# A nanobody against a Bacteroidota plasmid stabilization protein

Target, a plasmid stabilization protein from unclassified Bacteroidota: MEIVWSERASQNLHHIYEYIAHDSVYYAERFVSKMVVSIEKQLISFPHTGRFVPELTHTPYHFLKEVIFGNYRILYNPDNLPHKITIIAVVHAKQKIQKLPIEDWVIE

Starting nanobody (VHH): EVQLVESGGGLVQAGGSLRLFCAASGFIFMIHDMAWLRQAPGKRREWVALIKTGGSTEYADSVKDRFTISRDNAKNTVSLQMNSLKPEDTAIYFCARLPLSKYDLWGQGTQVTVSS

Folding the sequences together gives this model.
Amino acid sequence: MEIVWSERASQNLHHIYEYIAHDSVYYAERFVSKMVVSIEKQLISFPHTGRFVPELTHTPYHFLKEVIFGNYRILYNPDNLPHKITIIAVVHAKQKIQKLPIEDWVIE
Amino acid sequence: EVQLVESGGGLVQAGGSLRLFCAASGFIFMIHDMAWLRQAPGKRREWVALIKTGGSTEYADSVKDRFTISRDNAKNTVSLQMNSLKPEDTAIYFCARLPLSKYDLWGQGTQVTVSS
């Protein structure tokens, strides 16, 4: 089982890193490292542990799942490709998922 | 331990090609903008190429259309394909990481020598 981070998800993490790094590069490194390690360990062991994204239930993207780290929702596809788990996006919990361009993220 | 290690340098005749590699370890590679810089004898270090987390690239005017920067997030590597090499490309080439658009980590460098 392999974890693949989409370009969108990598960009999301980059922006989180830089936001924190303005105050402390040290804490930015630690925070993002803990997030990535935690998500990958959890999903490699339990690919389906996340819940379906409630906001997407009645959309073509109802198959996406999420796990939580701190104030962030990590959207992922557990079954897109054989033996691959794809992290689609990392979004802040206060963001309104239904107002985001999810279709652009899934296609990309 | 956090480090960048360059390789692939050497001696090549003008008009030739080389491919440089940079291996990253000890940090989450995929979230960082990465760059190649170079330093010729007696000159200041200058940037050569940049690749952002999202994959977009930028090049110094002097190498545009001859050099191609790329990254492989699965292997934690940055590469620089150098074509149509000129004697003025002779330099030590460095790989660097750019948090907040500032270089905070450098490799030891790899020598590229282009003979006329």

Numbering is sequential along each chain and follows no antibody scheme. All structures and the effects of all swaps were computed, not measured.

## The site

The site was a largely helical face of the target, with W5 contributed by a strand. In the starting binder, CDR1 residues I28, M30, I31 and H32 covered a mostly hydrophobic patch formed by target W5, L13, Y17, V32, S33 and V36. T53 in CDR2 lay against target S10 and H14. In CDR3, R97 paired with target E29, P99 rested on Y17, and L100 reached E18, A21 and H22.

Each design was compared with the reference, meaning the best design up to that point, initially the starting nanobody. Swaps always refer to the binder.

## Around target Y17 and E18

When H32V/S101M was introduced, predicted binding was greatly weakened. Binder H32 had rested against target Y17, while S101 had no stable partner. Valine may have been too short to replace the ring, but the complex could not be placed reliably and neither swap was tested alone.

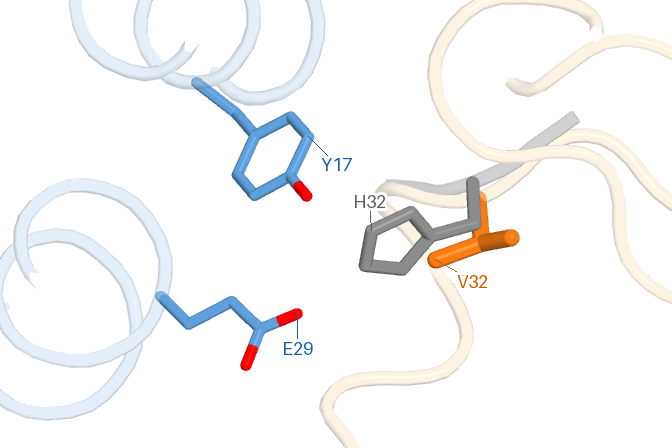
H32V near target Y17 and E29, with the old side chain gray, the new one orange and target residues blue. Dashes in these pictures mark polar contacts in a single prediction; the description keeps to bonds found in a majority of the models.

R97Y/L100R appeared to compromise predicted binding severely. It removed the charge that paired with target E29 and put a charge where leucine had covered E18, A21 and H22. Either could have been costly, and no dependable pose emerged to distinguish them.

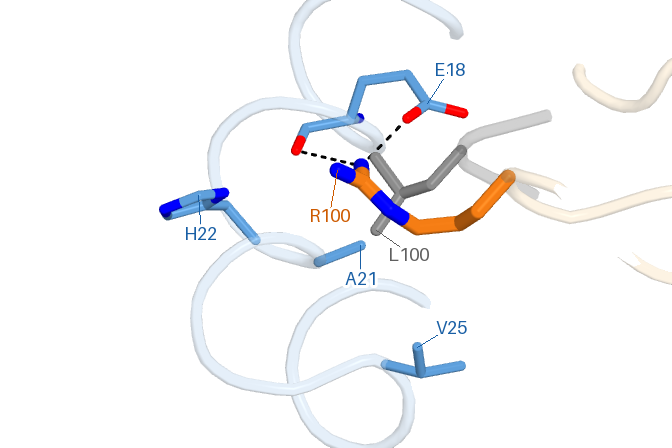
L100R beside target E18, A21, H22 and V25.

When I31Y/L100G was modeled, the complex was strongly destabilized. Binder I31 had packed against target L13, Y17 and V32, with its backbone hydrogen-bonded to H14. The new pose was uncertain, but tyrosine may have crowded that patch while glycine gave up leucine's packing.

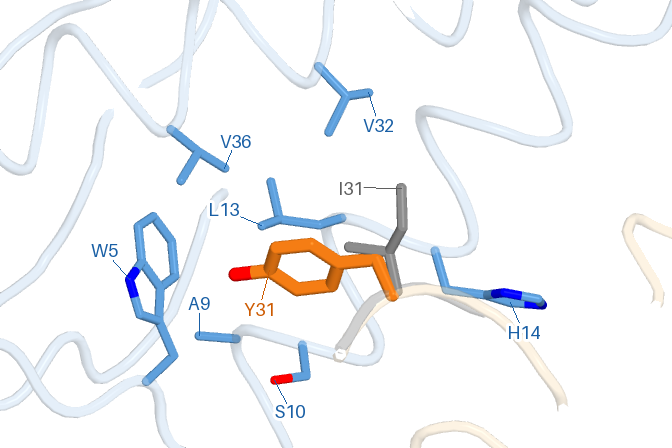
I31Y, laid onto the earlier design's pose, among target L13, H14, V32 and V36.

With G54S/L100V, predicted affinity fell far below the reference. Binder G54 had only grazed target E7 and Q11. Valine kept position 100 hydrophobic but shortened its reach toward target A21 and H22. Without a trustworthy pose, the cause remained open.

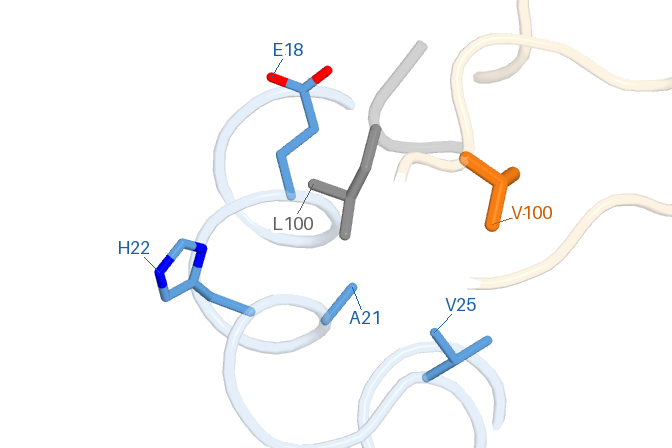
L100V beside target E18, A21, H22 and V25.

## The CDR2 edge and the hydrophobic patch

The binder bearing I31L/G54D was predicted to engage the target much less tightly. Leucine moved the branch point of the side chain facing target L13 and Y17, and aspartate put a negative charge near target E7. Both poor fit and repulsion were plausible, though no reliable pose showed either.

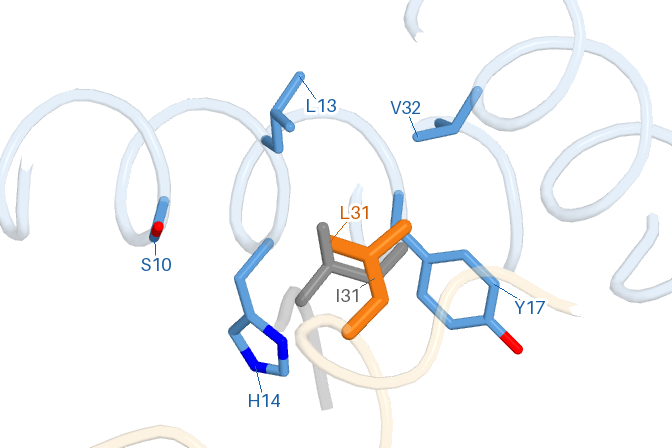
I31L among target L13, H14, Y17 and V32.

Introducing G54R/D104P sharply weakened predicted binding and left the pose unresolved. Arginine might in principle have complemented target E7, and binder D104 had made no lasting contact. Losing a glycine and adding a proline can each distort a loop, so the damage may have been indirect.

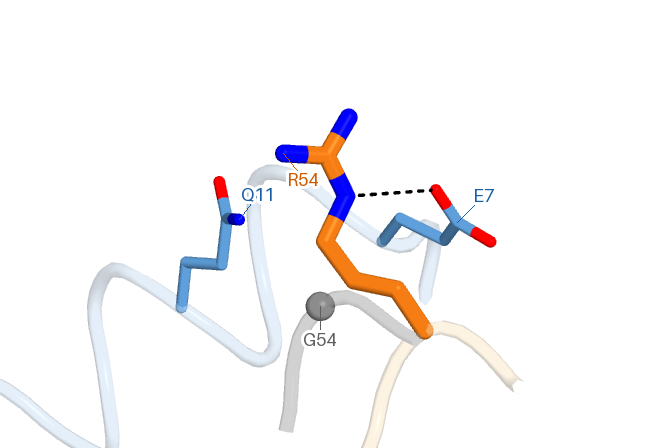
G54R near target E7 and Q11.

I28F/L100D appeared to undermine modeled binding badly. A large ring replaced the isoleucine lying on target S33 and V36, and a carboxylate replaced the leucine beside target E18. Crowding and like-charge repulsion were both possible, but the geometry was too uncertain to tell.

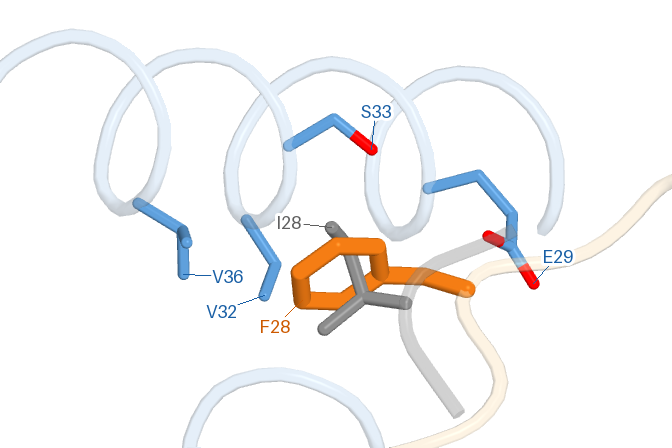
I28F near target E29, V32, S33 and V36.

Modeling M30Y/L100F gave a far less stable complex, with no dependable pose. Flexible binder M30 had fitted against target W5 and V36. Rigid rings there and at position 100 may have adapted less well than the aliphatic chains they replaced.

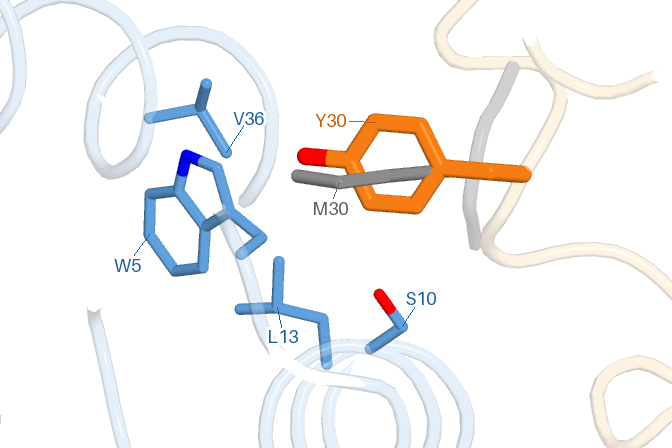
M30Y near target W5, S10, L13 and V36.

For H32Y/D33W, predicted affinity was lower than the reference's. Binder H32 had lain on target Y17, and binder D33 had just brushed H14. Adjacent large aromatics may have been hard to accommodate, although the uncertain pose could not confirm this.

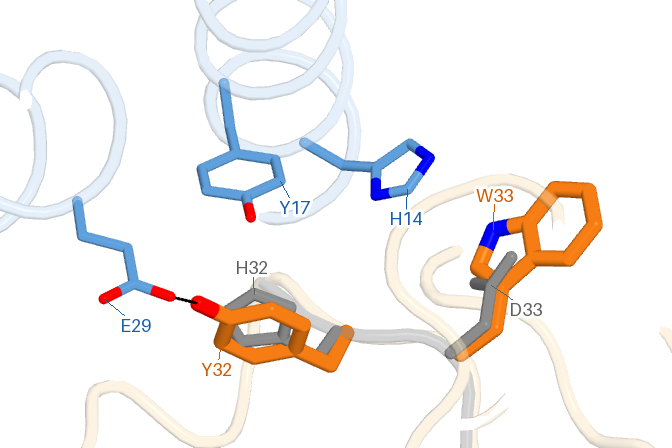
H32Y/D33W near target H14, Y17 and E29.

The binder carrying I31L/G54L was expected to bind far less tightly, and it could not be placed reliably. Position 54 stayed uncharged this time, so repulsion from target E7 could not explain the loss. Leucine against target L13 and Y17 remained a suspect, as did the loss of glycine.

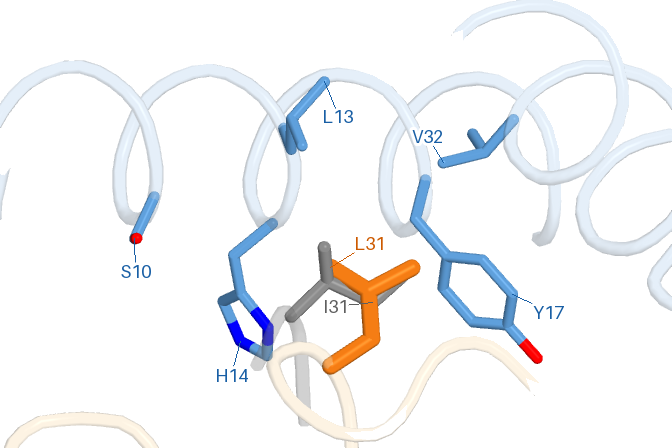
I31L against target L13, H14, Y17 and V32.

When I31V was introduced, predicted binding improved, and this design became the reference. Valine kept the packing on target L13, Y17 and V32 and the backbone hydrogen bond to H14. Binder I28 now reached target V32, and M30 reached L13. Trimming one carbon while keeping the β-branch probably let CDR1 settle more closely.

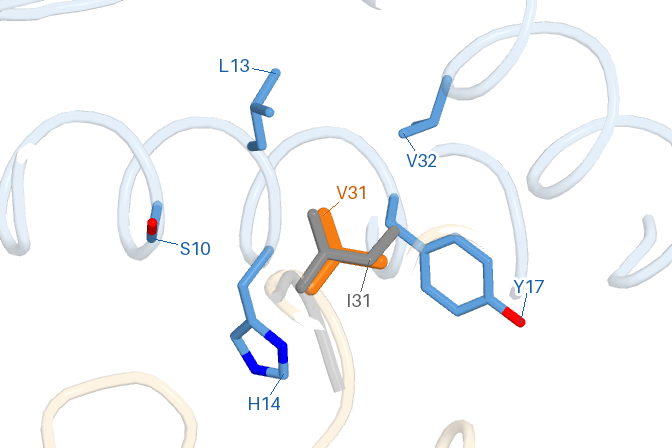
I31V among target L13, H14, Y17 and V32.

## The loops flanking target Y17

F27N/P99V appeared to boost predicted binding, and both swaps joined I31V in the reference. Binder F27 had hardly reached target E29, whereas N27 lay against target S33 and hydrogen-bonded to its side chain and backbone, a role well suited to an amide. V99 rested on target Y17 as proline had.

Binder I28 also gained packing on Y17 and R97 gained a hydrogen bond to it, while M30 lost target L13 and V31 lost target V32. The new bonds to S33 offered an attractive explanation, but neither swap was isolated.

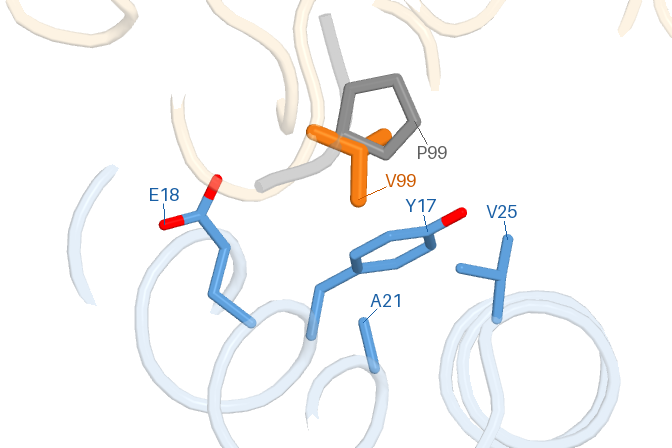
P99V near target Y17, E18, A21 and V25.

When V31L was modeled, the complex was greatly destabilized. Leucine kept target L13 and the backbone bond to H14 but traded Y17 for V32. Binder M30 lost target S10 and V36, and T53 lost Q11. The longer, differently branched side chain seemed to displace its neighbors, consistent with both earlier I31L designs.

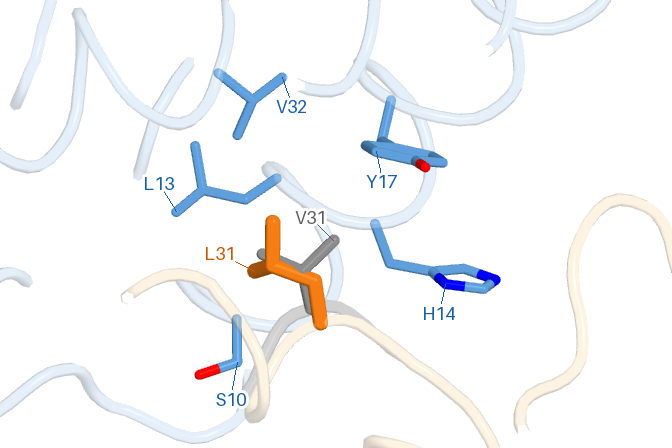
V31L among target L13, H14, Y17 and V32.

With R97Y, predicted affinity diminished relative to the reference. Arginine had formed a salt bridge with target E29 and a hydrogen bond to Y17, while tyrosine found no stable partner. Binder V99 gained target V25, but T53 lost S10. The position evidently benefited from a long, positively charged hydrogen-bond donor.

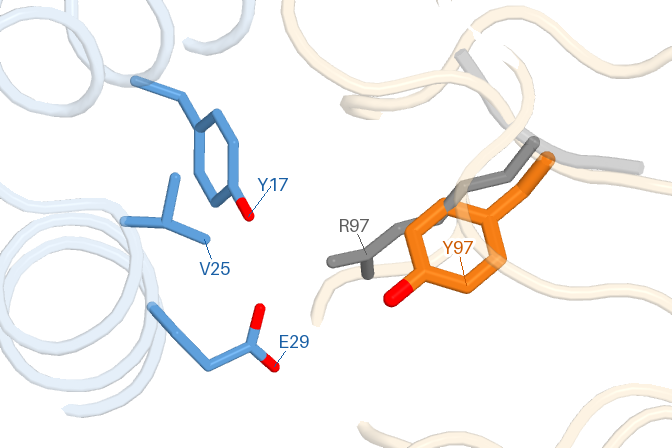
R97Y near target Y17, V25 and E29.

The binder bearing H32M/L100W was predicted to engage the target far less tightly. M32 lost histidine's contact with target Y17. W100 packed on target E18 and H22 and hydrogen-bonded to the E18 backbone, but gave up A21 and the bond from its own backbone. Binder D33 came close to the like-charged E18, I28 lost target Y17 and V36, and T53 lost Q11. These scattered changes suggested a shifted interface, attributable to neither swap alone.

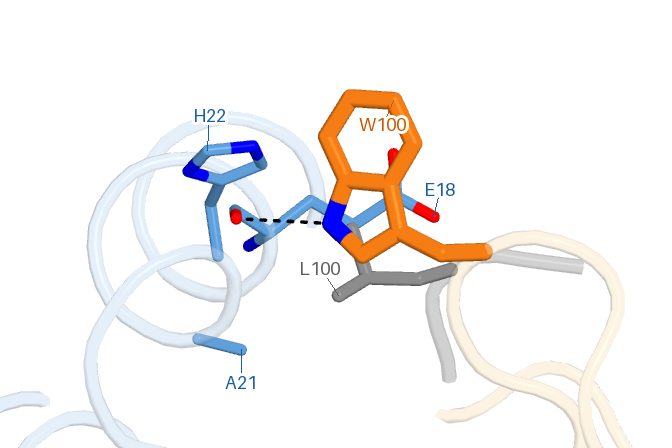
L100W beside target E18, A21 and H22.

## From target S33 to H14

Introducing I28F/V31I greatly weakened predicted binding. The restored I31 made the same contacts as valine, but F28 kept only target S33 and V36, losing Y17, E29 and V32. Binder N27 lost its hold on target S33 entirely. The ring may have pushed CDR1 out of place, although the reversion also undid a favorable swap.

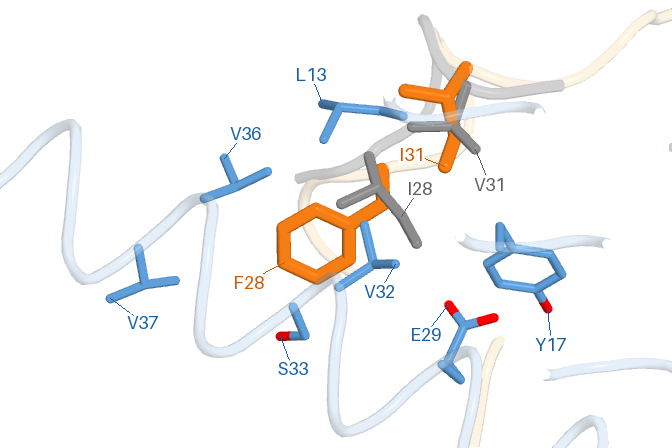
I28F/V31I near target L13, Y17, E29, V32, S33 and V36.

T53R appeared to compromise predicted binding. Arginine kept threonine's packing on target S10, Q11 and H14 and added a hydrogen bond to H14. Binder V2 gained target E29, while M30 lost S10. These contacts did not clearly explain the decline, though confining a long, charged side chain may have carried a cost.

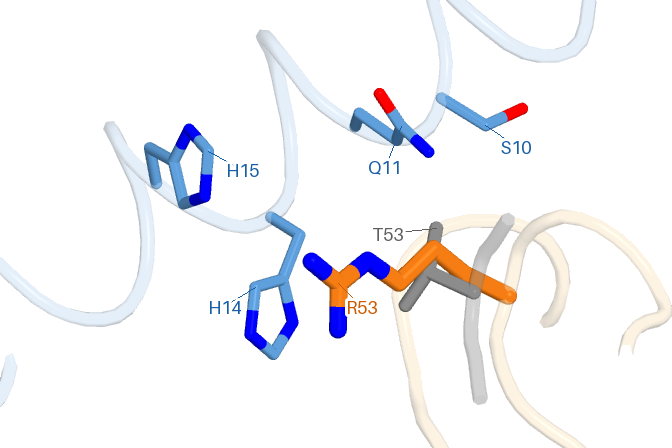
T53R beside target S10, Q11 and H14.

When V31Y was modeled, the complex was strongly destabilized. Tyrosine kept valine's contacts, added packing on target H14 and V32, and hydrogen-bonded to target S33. Binder N27, however, lost both its packing and its hydrogen bonds there. The large ring seemed to gain its contacts at the expense of the loop's fit.

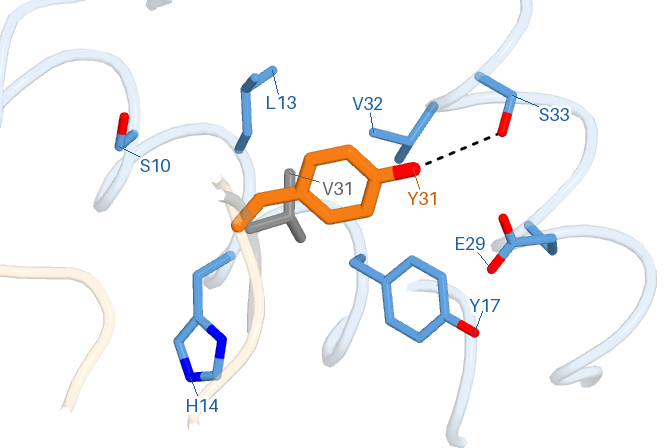
V31Y among target L13, H14, Y17, V32 and S33.

## The resulting interface

The best design overall carried F27N/I31V/P99V. It was predicted to bind far better than the starting nanobody, with a confidently modeled interface.

Final sequence: EVQLVESGGGLVQAGGSLRLFCAASGNIFMVHDMAWLRQAPGKRREWVALIKTGGSTEYADSVKDRFTISRDNAKNTVSLQMNSLKPEDTAIYFCARLVLSKYDLWGQGTQVTVSS

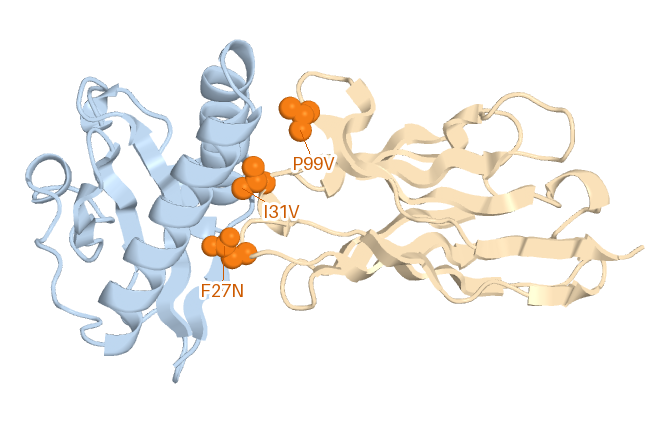
The whole final complex, with the target pale blue, the binder pale orange and side chains that differ from the start as orange spheres.

The predictions favored a compact CDR1 on the target's hydrophobic patch. Binder position 31 did best with small, β-branched valine against target L13 and Y17, its backbone bonded to H14. Around it, the favored arrangement had I28 spanning target Y17 to V36, flexible M30 on W5 and V36, and H32 on Y17. A polar N27 at target S33 and a small hydrophobic V99 on Y17 were supported only as a pair.

Outside CDR1, the predictions favored arginine at 97 for target E29 and Y17, and threonine over arginine at 53. L100 against target E18 and A21 also looked worth keeping, as did G54, although every unsuccessful replacement at those positions came with a second swap.

The clearest things to avoid were leucine or tyrosine at 31 and loss of the arginine at 97. Larger aromatics at 28, 30, 32 or 100 were disfavored too, on evidence from paired swaps only. Extra contacts from one large side chain did not improve predicted binding when its neighbors lost theirs.